Scientist: The target is a histidine kinase from Burkholderia, possibly just one domain of it: MGKFSVRTVFAYDWPLTLAGMEHIAASGSAIELVGVYSTTPELVASFGVVDCDVVLADYSMRGDRRFDGIALFEWLRRTRPDVGIVALVADESPVILRSILAYGGVSIVSKFDEVGHIVTAIHSGYSGGCYLSPLVRRAIESSCEGEPTKLSAREIEVIRLYLAGIPIKTIAERLNKGKQTVSAQKISAMKKLGVNNDVELVQHAAGLGLGLVPVRSGSARANARHVARLDE

The starting design is a 79-residue minibinder: PGPAEQERIKAEEPKLLLQLLILAEQLAESPSPKARRAAKKFQKNIILFMKGKLDLKGLRATVKEAKRVKKADDEALAQ

Folding the sequences together gives this model.
Amino acid sequence: MGKFSVRTVFAYDWPLTLAGMEHIAASGSAIELVGVYSTTPELVASFGVVDCDVVLADYSMRGDRRFDGIALFEWLRRTRPDVGIVALVADESPVILRSILAYGGVSIVSKFDEVGHIVTAIHSGYSGGCYLSPLVRRAIESSCEGEPTKLSAREIEVIRLYLAGIPIKTIAERLNKGKQTVSAQKISAMKKLGVNNDVELVQHAAGLGLGLVPVRSGSARANARHVARLDE
Amino acid sequence: PGPAEQERIKAEEPKLLLQLLILAEQLAESPSPKARRAAKKFQKNIILFMKGKLDLKGLRATVKEAKRVKKADDEALAQ
Repeated sequence: MGKFSVRTVFAYDWPLTLAGMEHIAASGSAIELVGVYSTTPELVASFGVVDCDVVLADYSMRGDRRFDGIALFEWLRRTRPDVGIVALVADESPVILRSILAYGGVSIVSKFDEVGHIVTAIHSGYSGGCYLSPLVRRAIESSCEGEPTKLSAREIEVIRLYLAGIPIKTIAERLNKGKQTVSAQKISAMKKLGVNNDVELVQHAAGLGLGLVPVRSGSARANARHVARLDE
Repeated sequence: PGPAEQERIKAEEPKLLLQLLILAEQLAESPSPKARRAAKKFQKNIILFMKGKLDLKGLRATVKEAKRVKKADDEALAQ
């Protein structure tokens, strides 16, 4: 009896995990890997060549800024509404999780949940559904406010760039916005997060999963110095 | 092994392999040199398993050890 399989593209920036997923697919699973990619530009380029039912992508993948994080999922939803999206996440804050959900049609699976949830999410995405793995559901439901934060996608993007050490002026240039507008979005986000200064922002951002910059040894000091440079 | 056991083995292998991949990646990124050294051992065992030179029992044992090391590393970092 033949098995039905979902044609899946997998994007993840750790080479051993790409090889591991290829090994799993070769052993006759219900998942047919039609492409594996280690960067978001490679993933984006694949849609000119590869036909797939579902994209399984690590939220934390580094890209070329156009396709980092939520921007990748926005692009996919806009350009390929026929393709299911499964986002793999780590310790992302409820703010980030709700922002991904706001685009609709994106399943979210925590890397720390039992891996069978990845297969479930792939099949749900194929069927047009939206699946949340247990840790993701729990993170969203256990928010102290009991409601999503009011951070907009723009505010999230500004905060992520700011925490990556990009000056407000440069953020404004990249986003085609005025410097005062970007500064206001940062201040608005800080008020919504309940933080009063950049030191608190850095400290709370790590706990909220807003930062994606790889952390060096001595990360607390490096992050504080980095944020201090951004406060001109 | 019977059909039911073969089905359990087929279902267990991908779960164990993915668990070990995630644990090894997390430990490889730890600030602890001890955790990073353990991650290298786990990465070696992943490769051996994919080459057919480590069996399912060896994979299970490696996952169990990786979980212990990850828990100890988390506790040490939390202080």

How does it sit?

Colleague: Every structure and binding outcome here is computed, with nothing measured. The binder's first helix lies across the target's helical stretch from Leu16 to Ile24 and reaches the loops around Trp14 and Glu114. Its second helix brings Gln43, Ile46 and Met50 against the target's Leu16, Ala19 and His23.

Scientist: Would Leu21Asn with Glu25Ile in the binder be a gain or a loss for binding?

Colleague: A large predicted loss, leaving no reliable pose. The binder's Leu21 rests on the target's Leu16, Thr17 and Gly20, while Glu25 hydrogen-bonds to the target's Tyr12 and lies against Trp14. Asparagine puts a polar group in a largely nonpolar contact, and isoleucine cannot make that hydrogen bond. Either could be responsible.

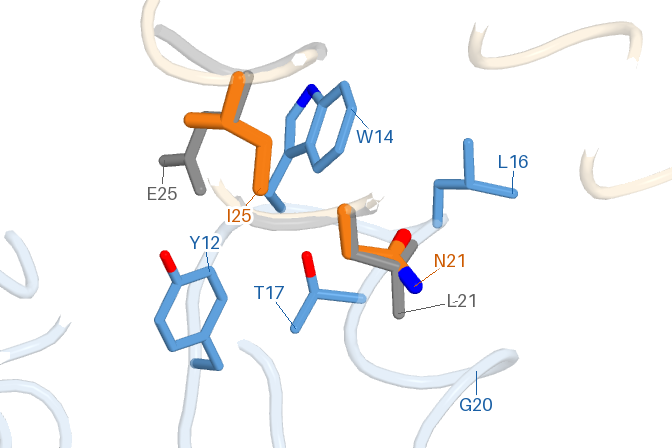
Leu21Asn and Glu25Ile overlaid on the earlier pose near target Tyr12, Trp14, Leu16, Thr17 and Gly20, with old side chains gray, new ones orange and target residues blue. Only one of the repeated predictions is pictured each time, with dashes for its possible hydrogen bonds; the discussion ignores those that don't recur across predictions.

Scientist: Does Asp74Lys make the binder less effective?

Colleague: No, it is predicted to be about equally effective. Position 74 is on the binder's third helix, and neither side chain keeps contact with the target, which probably explains why reversing the charge matters so little. The starting design remains the running best.

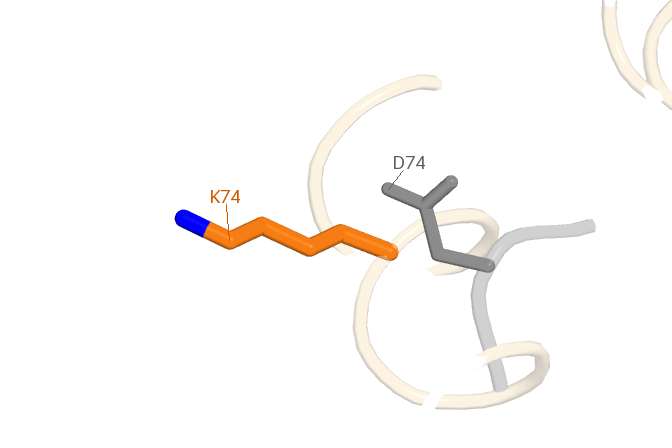
Asp74Lys, with no target residue near enough to draw.

Scientist: What happens when the binder carries Lys15Leu and Gln19Trp?

Colleague: Predicted binding deteriorates sharply, and the binder has no dependable placement. Its Lys15 forms a salt bridge with the target's Glu114 and leans on Val115, which the binder's Gln19 only grazes. Leucine removes the polar partner for Glu114, and tryptophan may crowd this edge, but the two effects cannot be separated.

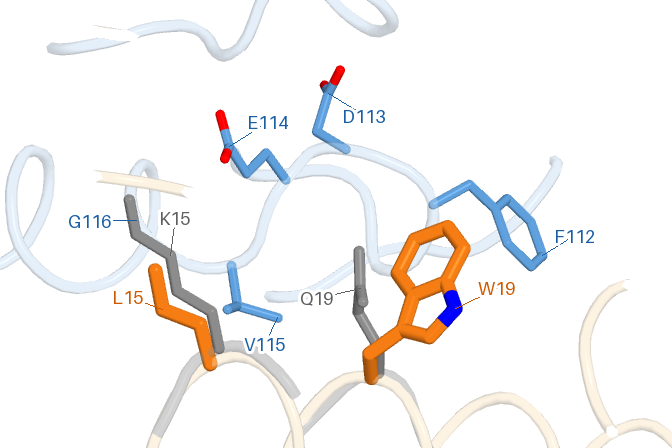
Lys15Leu and Gln19Trp overlaid on the earlier pose beside target residues Phe112 through Gly116.

Scientist: Does Met50Ala favour binding or disfavour it?

Colleague: It strongly disfavours it in the prediction, with no convincing pose left. Met50 reaches from the binder's second helix to the target's Ala19 and His23. Alanine suits a helix well, so the likelier problem is that its methyl group is too short to cover that surface.

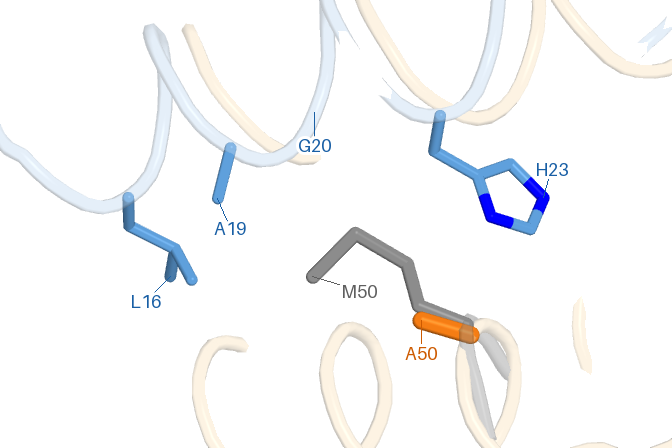
Met50Ala overlaid on the earlier pose near target Leu16, Ala19, Gly20 and His23.

Scientist: How does Ala24Pro alter the interaction?

Colleague: The modelled interaction is greatly diminished, and the pose becomes uncertain. The binder's Ala24 only brushes the target's Trp14, so lost contact explains little. Proline lacks the backbone NH needed for helical hydrogen bonding, and probably distorts the first helix where it crosses the target.

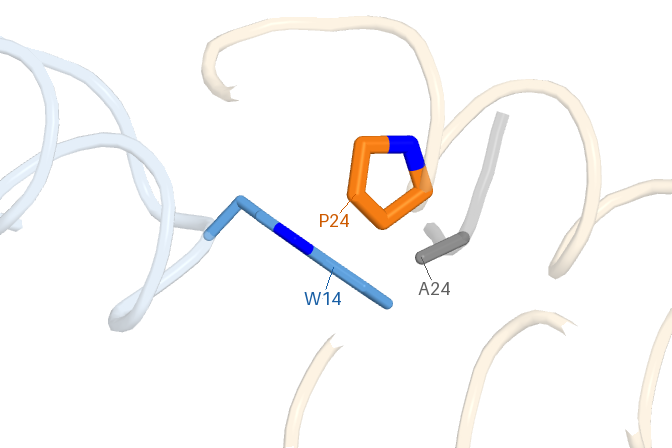
Ala24Pro beside target Trp14.

Scientist: Does binding get worse or better with Leu17Phe?

Colleague: Much worse, the prediction says, with no trustworthy arrangement of the pair. The binder's Leu17 fits against the target's His23 and Ile24. Phenylalanine is also hydrophobic, but its larger, rigid ring may not fit between the helices.

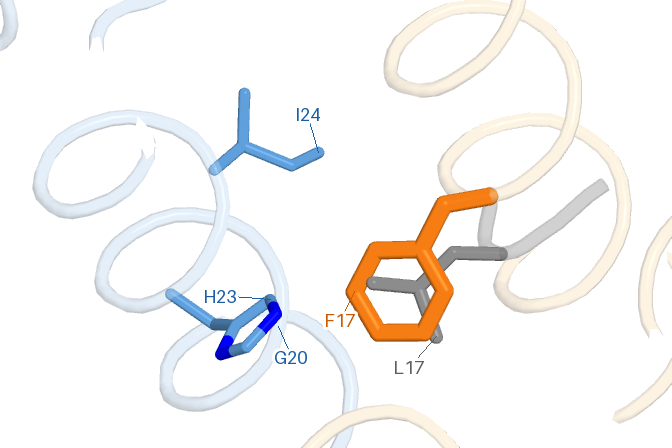
Leu17Phe near target Gly20, His23 and Ile24.

Scientist: Would Glu25Pro be a gain or a loss?

Colleague: A heavy loss as computed, again without a settled pose. Proline cannot reproduce the hydrogen bond from the binder's Glu25 to the target's Tyr12, and it may also kink the helix. Removing a negative charge near the target's Asp13 apparently does not compensate. Because the backbone is affected too, this does not show that glutamate itself is essential.

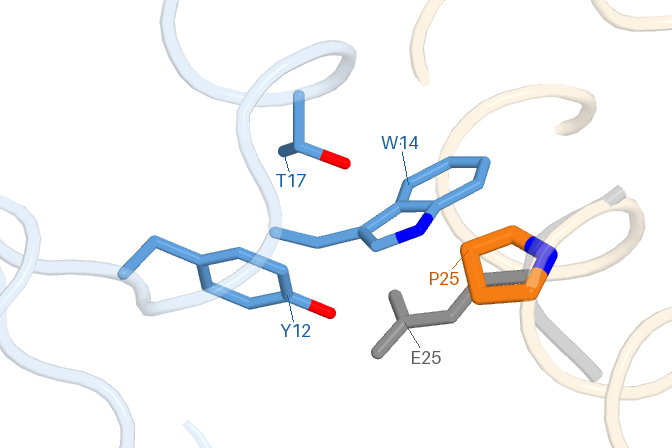
Glu25Pro overlaid on the earlier pose near target Tyr12, Trp14 and Thr17.

Scientist: Does Leu17Val make the binder less effective?

Colleague: Yes, far less effective by prediction, and it cannot be placed with confidence. Valine is shorter, branches next to the backbone and is less suited to a helix, so it may fall short of the target's His23 and Ile24. With both a larger and a smaller hydrophobic residue faring badly, leucine's shape seems to matter. The running best is still the starting design.

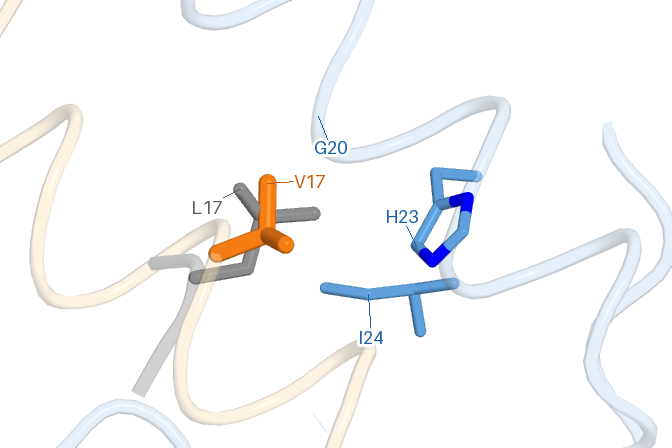
Leu17Val near target Gly20, His23 and Ile24.

Scientist: What happens to binding with Pro14Asn and Asp74Lys together?

Colleague: Predicted binding improves. The binder's Pro14 lies against the target's Ile24, and asparagine keeps that contact while adding a hydrogen bond to the target's Ser27. The binder's Leu18 loses touch with the target's Met21, and Lys74 stays clear of the interface. Since Asp74Lys alone changes little, Pro14Asn is the likely cause, perhaps through the new bond or a more regular helix. Both substitutions enter the running best.

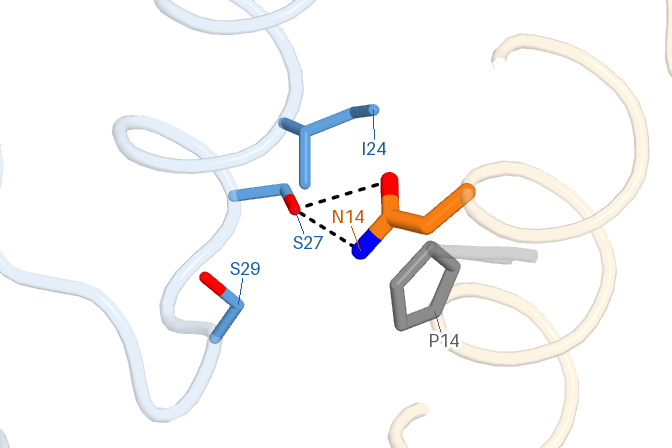
Pro14Asn near target Ile24, Ser27 and Ser29.

Scientist: On that running best, does Lys15Asn favour binding or disfavour it?

Colleague: It favours it, according to the prediction. The binder gives up its salt bridge to the target's Glu114, but Asn15 rests against that residue and hydrogen-bonds to the backbone of the target's Val115. Elsewhere, the binder's Gln26 leaves the target's Phe112. A short amide meeting a fixed backbone may be worth more than a flexible lysine's charge pair. It also suggests that the lost salt bridge alone does not explain the Lys15Leu and Gln19Trp result. Asn15 is carried forward.

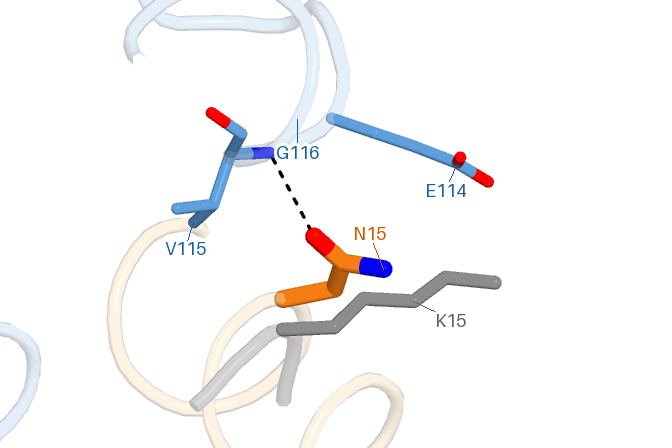
Lys15Asn beside target Glu114, Val115 and Gly116.

Scientist: How does Ala76Leu alter the interaction?

Colleague: It leaves the predicted interaction essentially unaltered. Neither residue at this spot on the binder's third helix steadily touches the target, so the extra hydrophobic surface seems to have no partner. The running best keeps alanine.

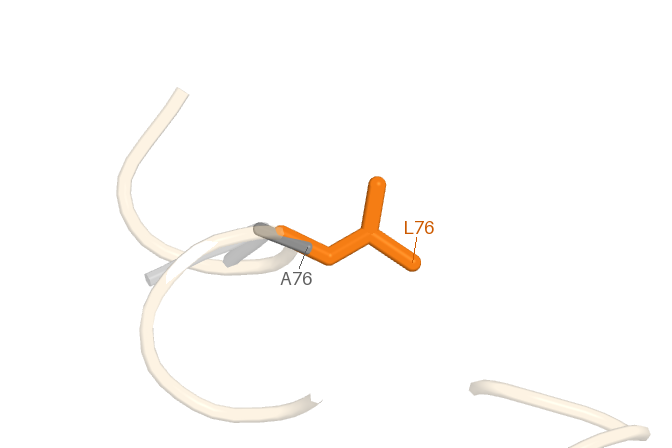
Ala76Leu, with no target residue close enough to show.

Scientist: Is binding worse or better with Leu21Arg and Glu29Phe?

Colleague: Far worse, as modelled, with no credible pose. The binder's Glu29 has no lasting target contact, whereas its Leu21 covers the target's Leu16, Thr17 and Gly20. A long, charged arginine would be hard to bury there, making it the natural suspect, though phenylalanine could contribute. Neither is kept.

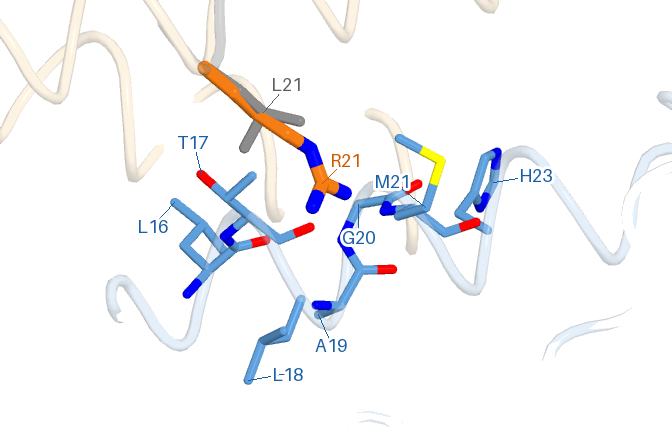
Leu21Arg overlaid on the earlier pose near target Leu16, Thr17, Gly20 and His23.

Scientist: Would Ile22Val be a gain or a loss?

Colleague: Neither, in the prediction. In the running best, the binder's Ile22 touches the target's Lys111 and Phe112, and valine reaches both, so the extra carbon appears dispensable. The binder's Lys10 loses its contact with the target's Ser27 at no evident cost. Ile22 stays.

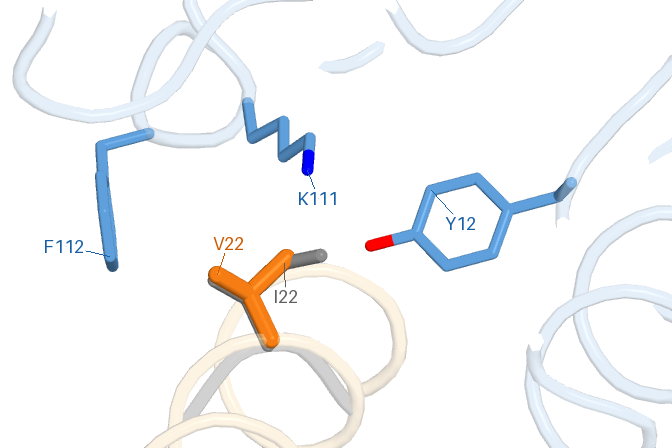
Ile22Val near target Tyr12, Lys111 and Phe112.

Scientist: Do Lys10His and Asn14Ile make the binder less effective?

Colleague: Yes, predicted binding is much weaker. The binder's His10 does not hold Lys10's contact with the target's Ser27, and Ile14 still meets the target's Ile24 but cannot hydrogen-bond to Ser27. Other binder contacts shift: Asn15 trades packing on the target's Glu114 for a hydrogen bond to it, Leu18 gains the target's Ile24, and Gln26 replaces Ile22 against the target's Phe112. Since the Lys10 contact disappears harmlessly with Ile22Val, I suspect position 14 more, but this pair cannot settle it. Both are dropped.

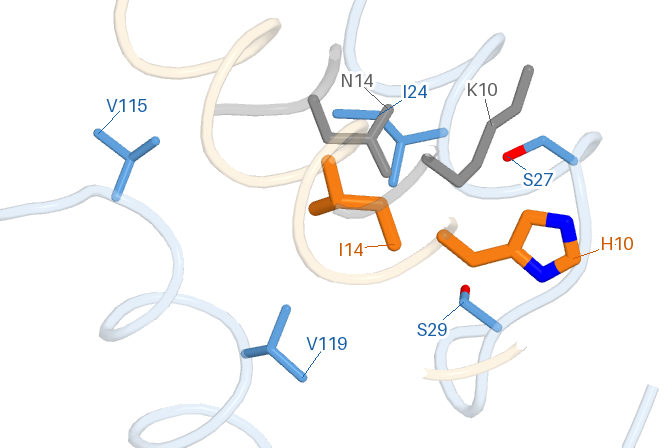
Lys10His and Asn14Ile near target Ile24, Ser27, Ser29 and Val115.

Scientist: What happens when the binder carries Glu29Gln and Gln43Met?

Colleague: Binding is expected to stay about level. The binder's Gln29 just skims the target's Trp14, where glutamate has no steady contact, and Met43 lies on the target's Leu16 as glutamine does. Similar reach at position 43 may matter more than polarity, although opposing effects could cancel. The running best is unchanged.

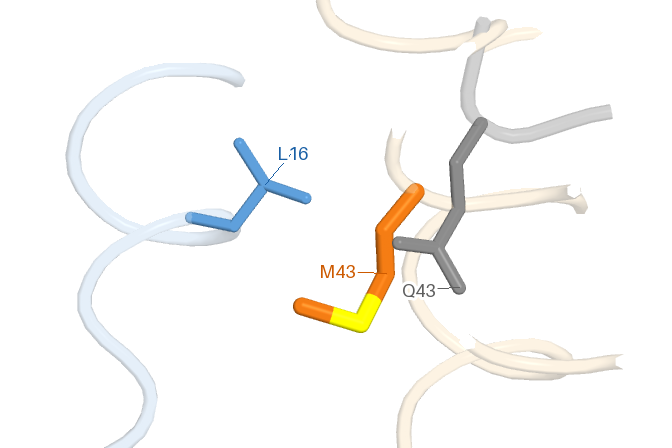
Gln43Met beside target Leu16.

Scientist: Does Met50Leu favour binding or disfavour it?

Colleague: Neither, the prediction suggests. Leucine covers the target's Ala19 and His23 as methionine does. The binder's Leu17 also picks up the target's Gly20, and its Phe49 picks up His23, without a clear benefit. Set beside Met50Ala, this points to a need for hydrophobic bulk, which either residue supplies. Met50 stays.

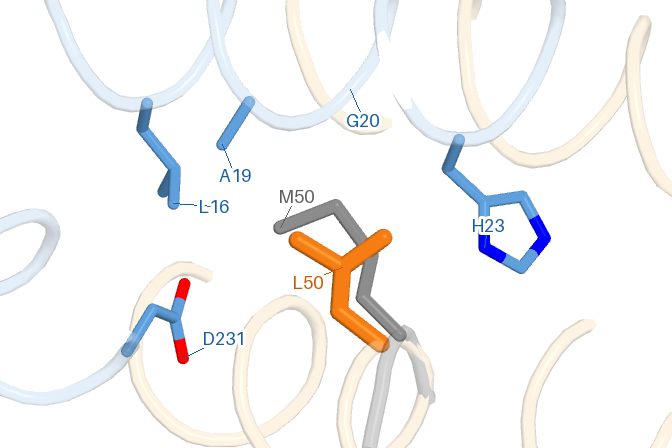
Met50Leu near target Leu16, Ala19, Gly20 and His23, with the old binder overlaid on the new pose.

Scientist: Which design is best overall?

Colleague: The one carrying Pro14Asn, Lys15Asn and Asp74Lys. It is predicted to bind far better than the start, with a confidently modelled interface, though Lys74 is probably a passenger. Its sequence is: PGPAEQERIKAEENNLLLQLLILAEQLAESPSPKARRAAKKFQKNIILFMKGKLDLKGLRATVKEAKRVKKADKEALAQ

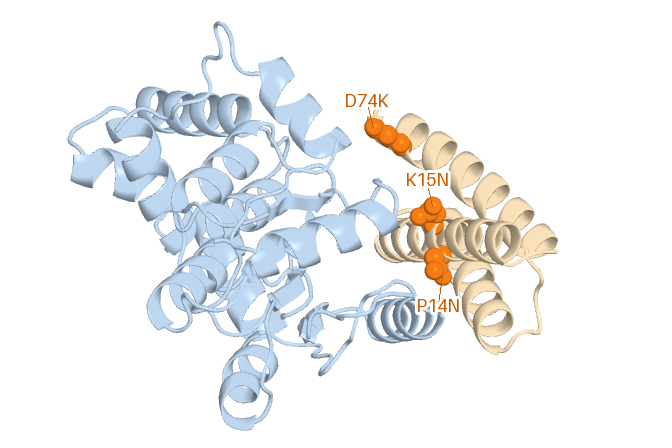
The whole final complex, with the target pale blue, the binder pale orange and the side chains that differ from the start as orange spheres.

Scientist: What does this target want from a binder?

Colleague: The predictions favour well-fitted hydrophobic side chains against the target's helix from Leu16 to Ile24. That means leucine at binder position 17, methionine or leucine at 50, and probably leucine at 21, although that position changes only in paired substitutions. The binder's Leu18 and Ile46 add packing on the target's Val115 and Leu16, and either isoleucine or valine serves at 22.

Around that core, they favour short polar side chains with hydrogen-bond partners: the binder's Asn14 for the target's Ser27, and Asn15 for the backbone of the target's Val115. The binder's Glu25, bonded to the target's Tyr12, is prudent to keep. They argue against proline at binder positions 24 and 25, phenylalanine or valine at 17, alanine at 50 and, less certainly, polar or charged residues at 21. The substitutions at 74 and 76, away from the target, bring no predicted benefit.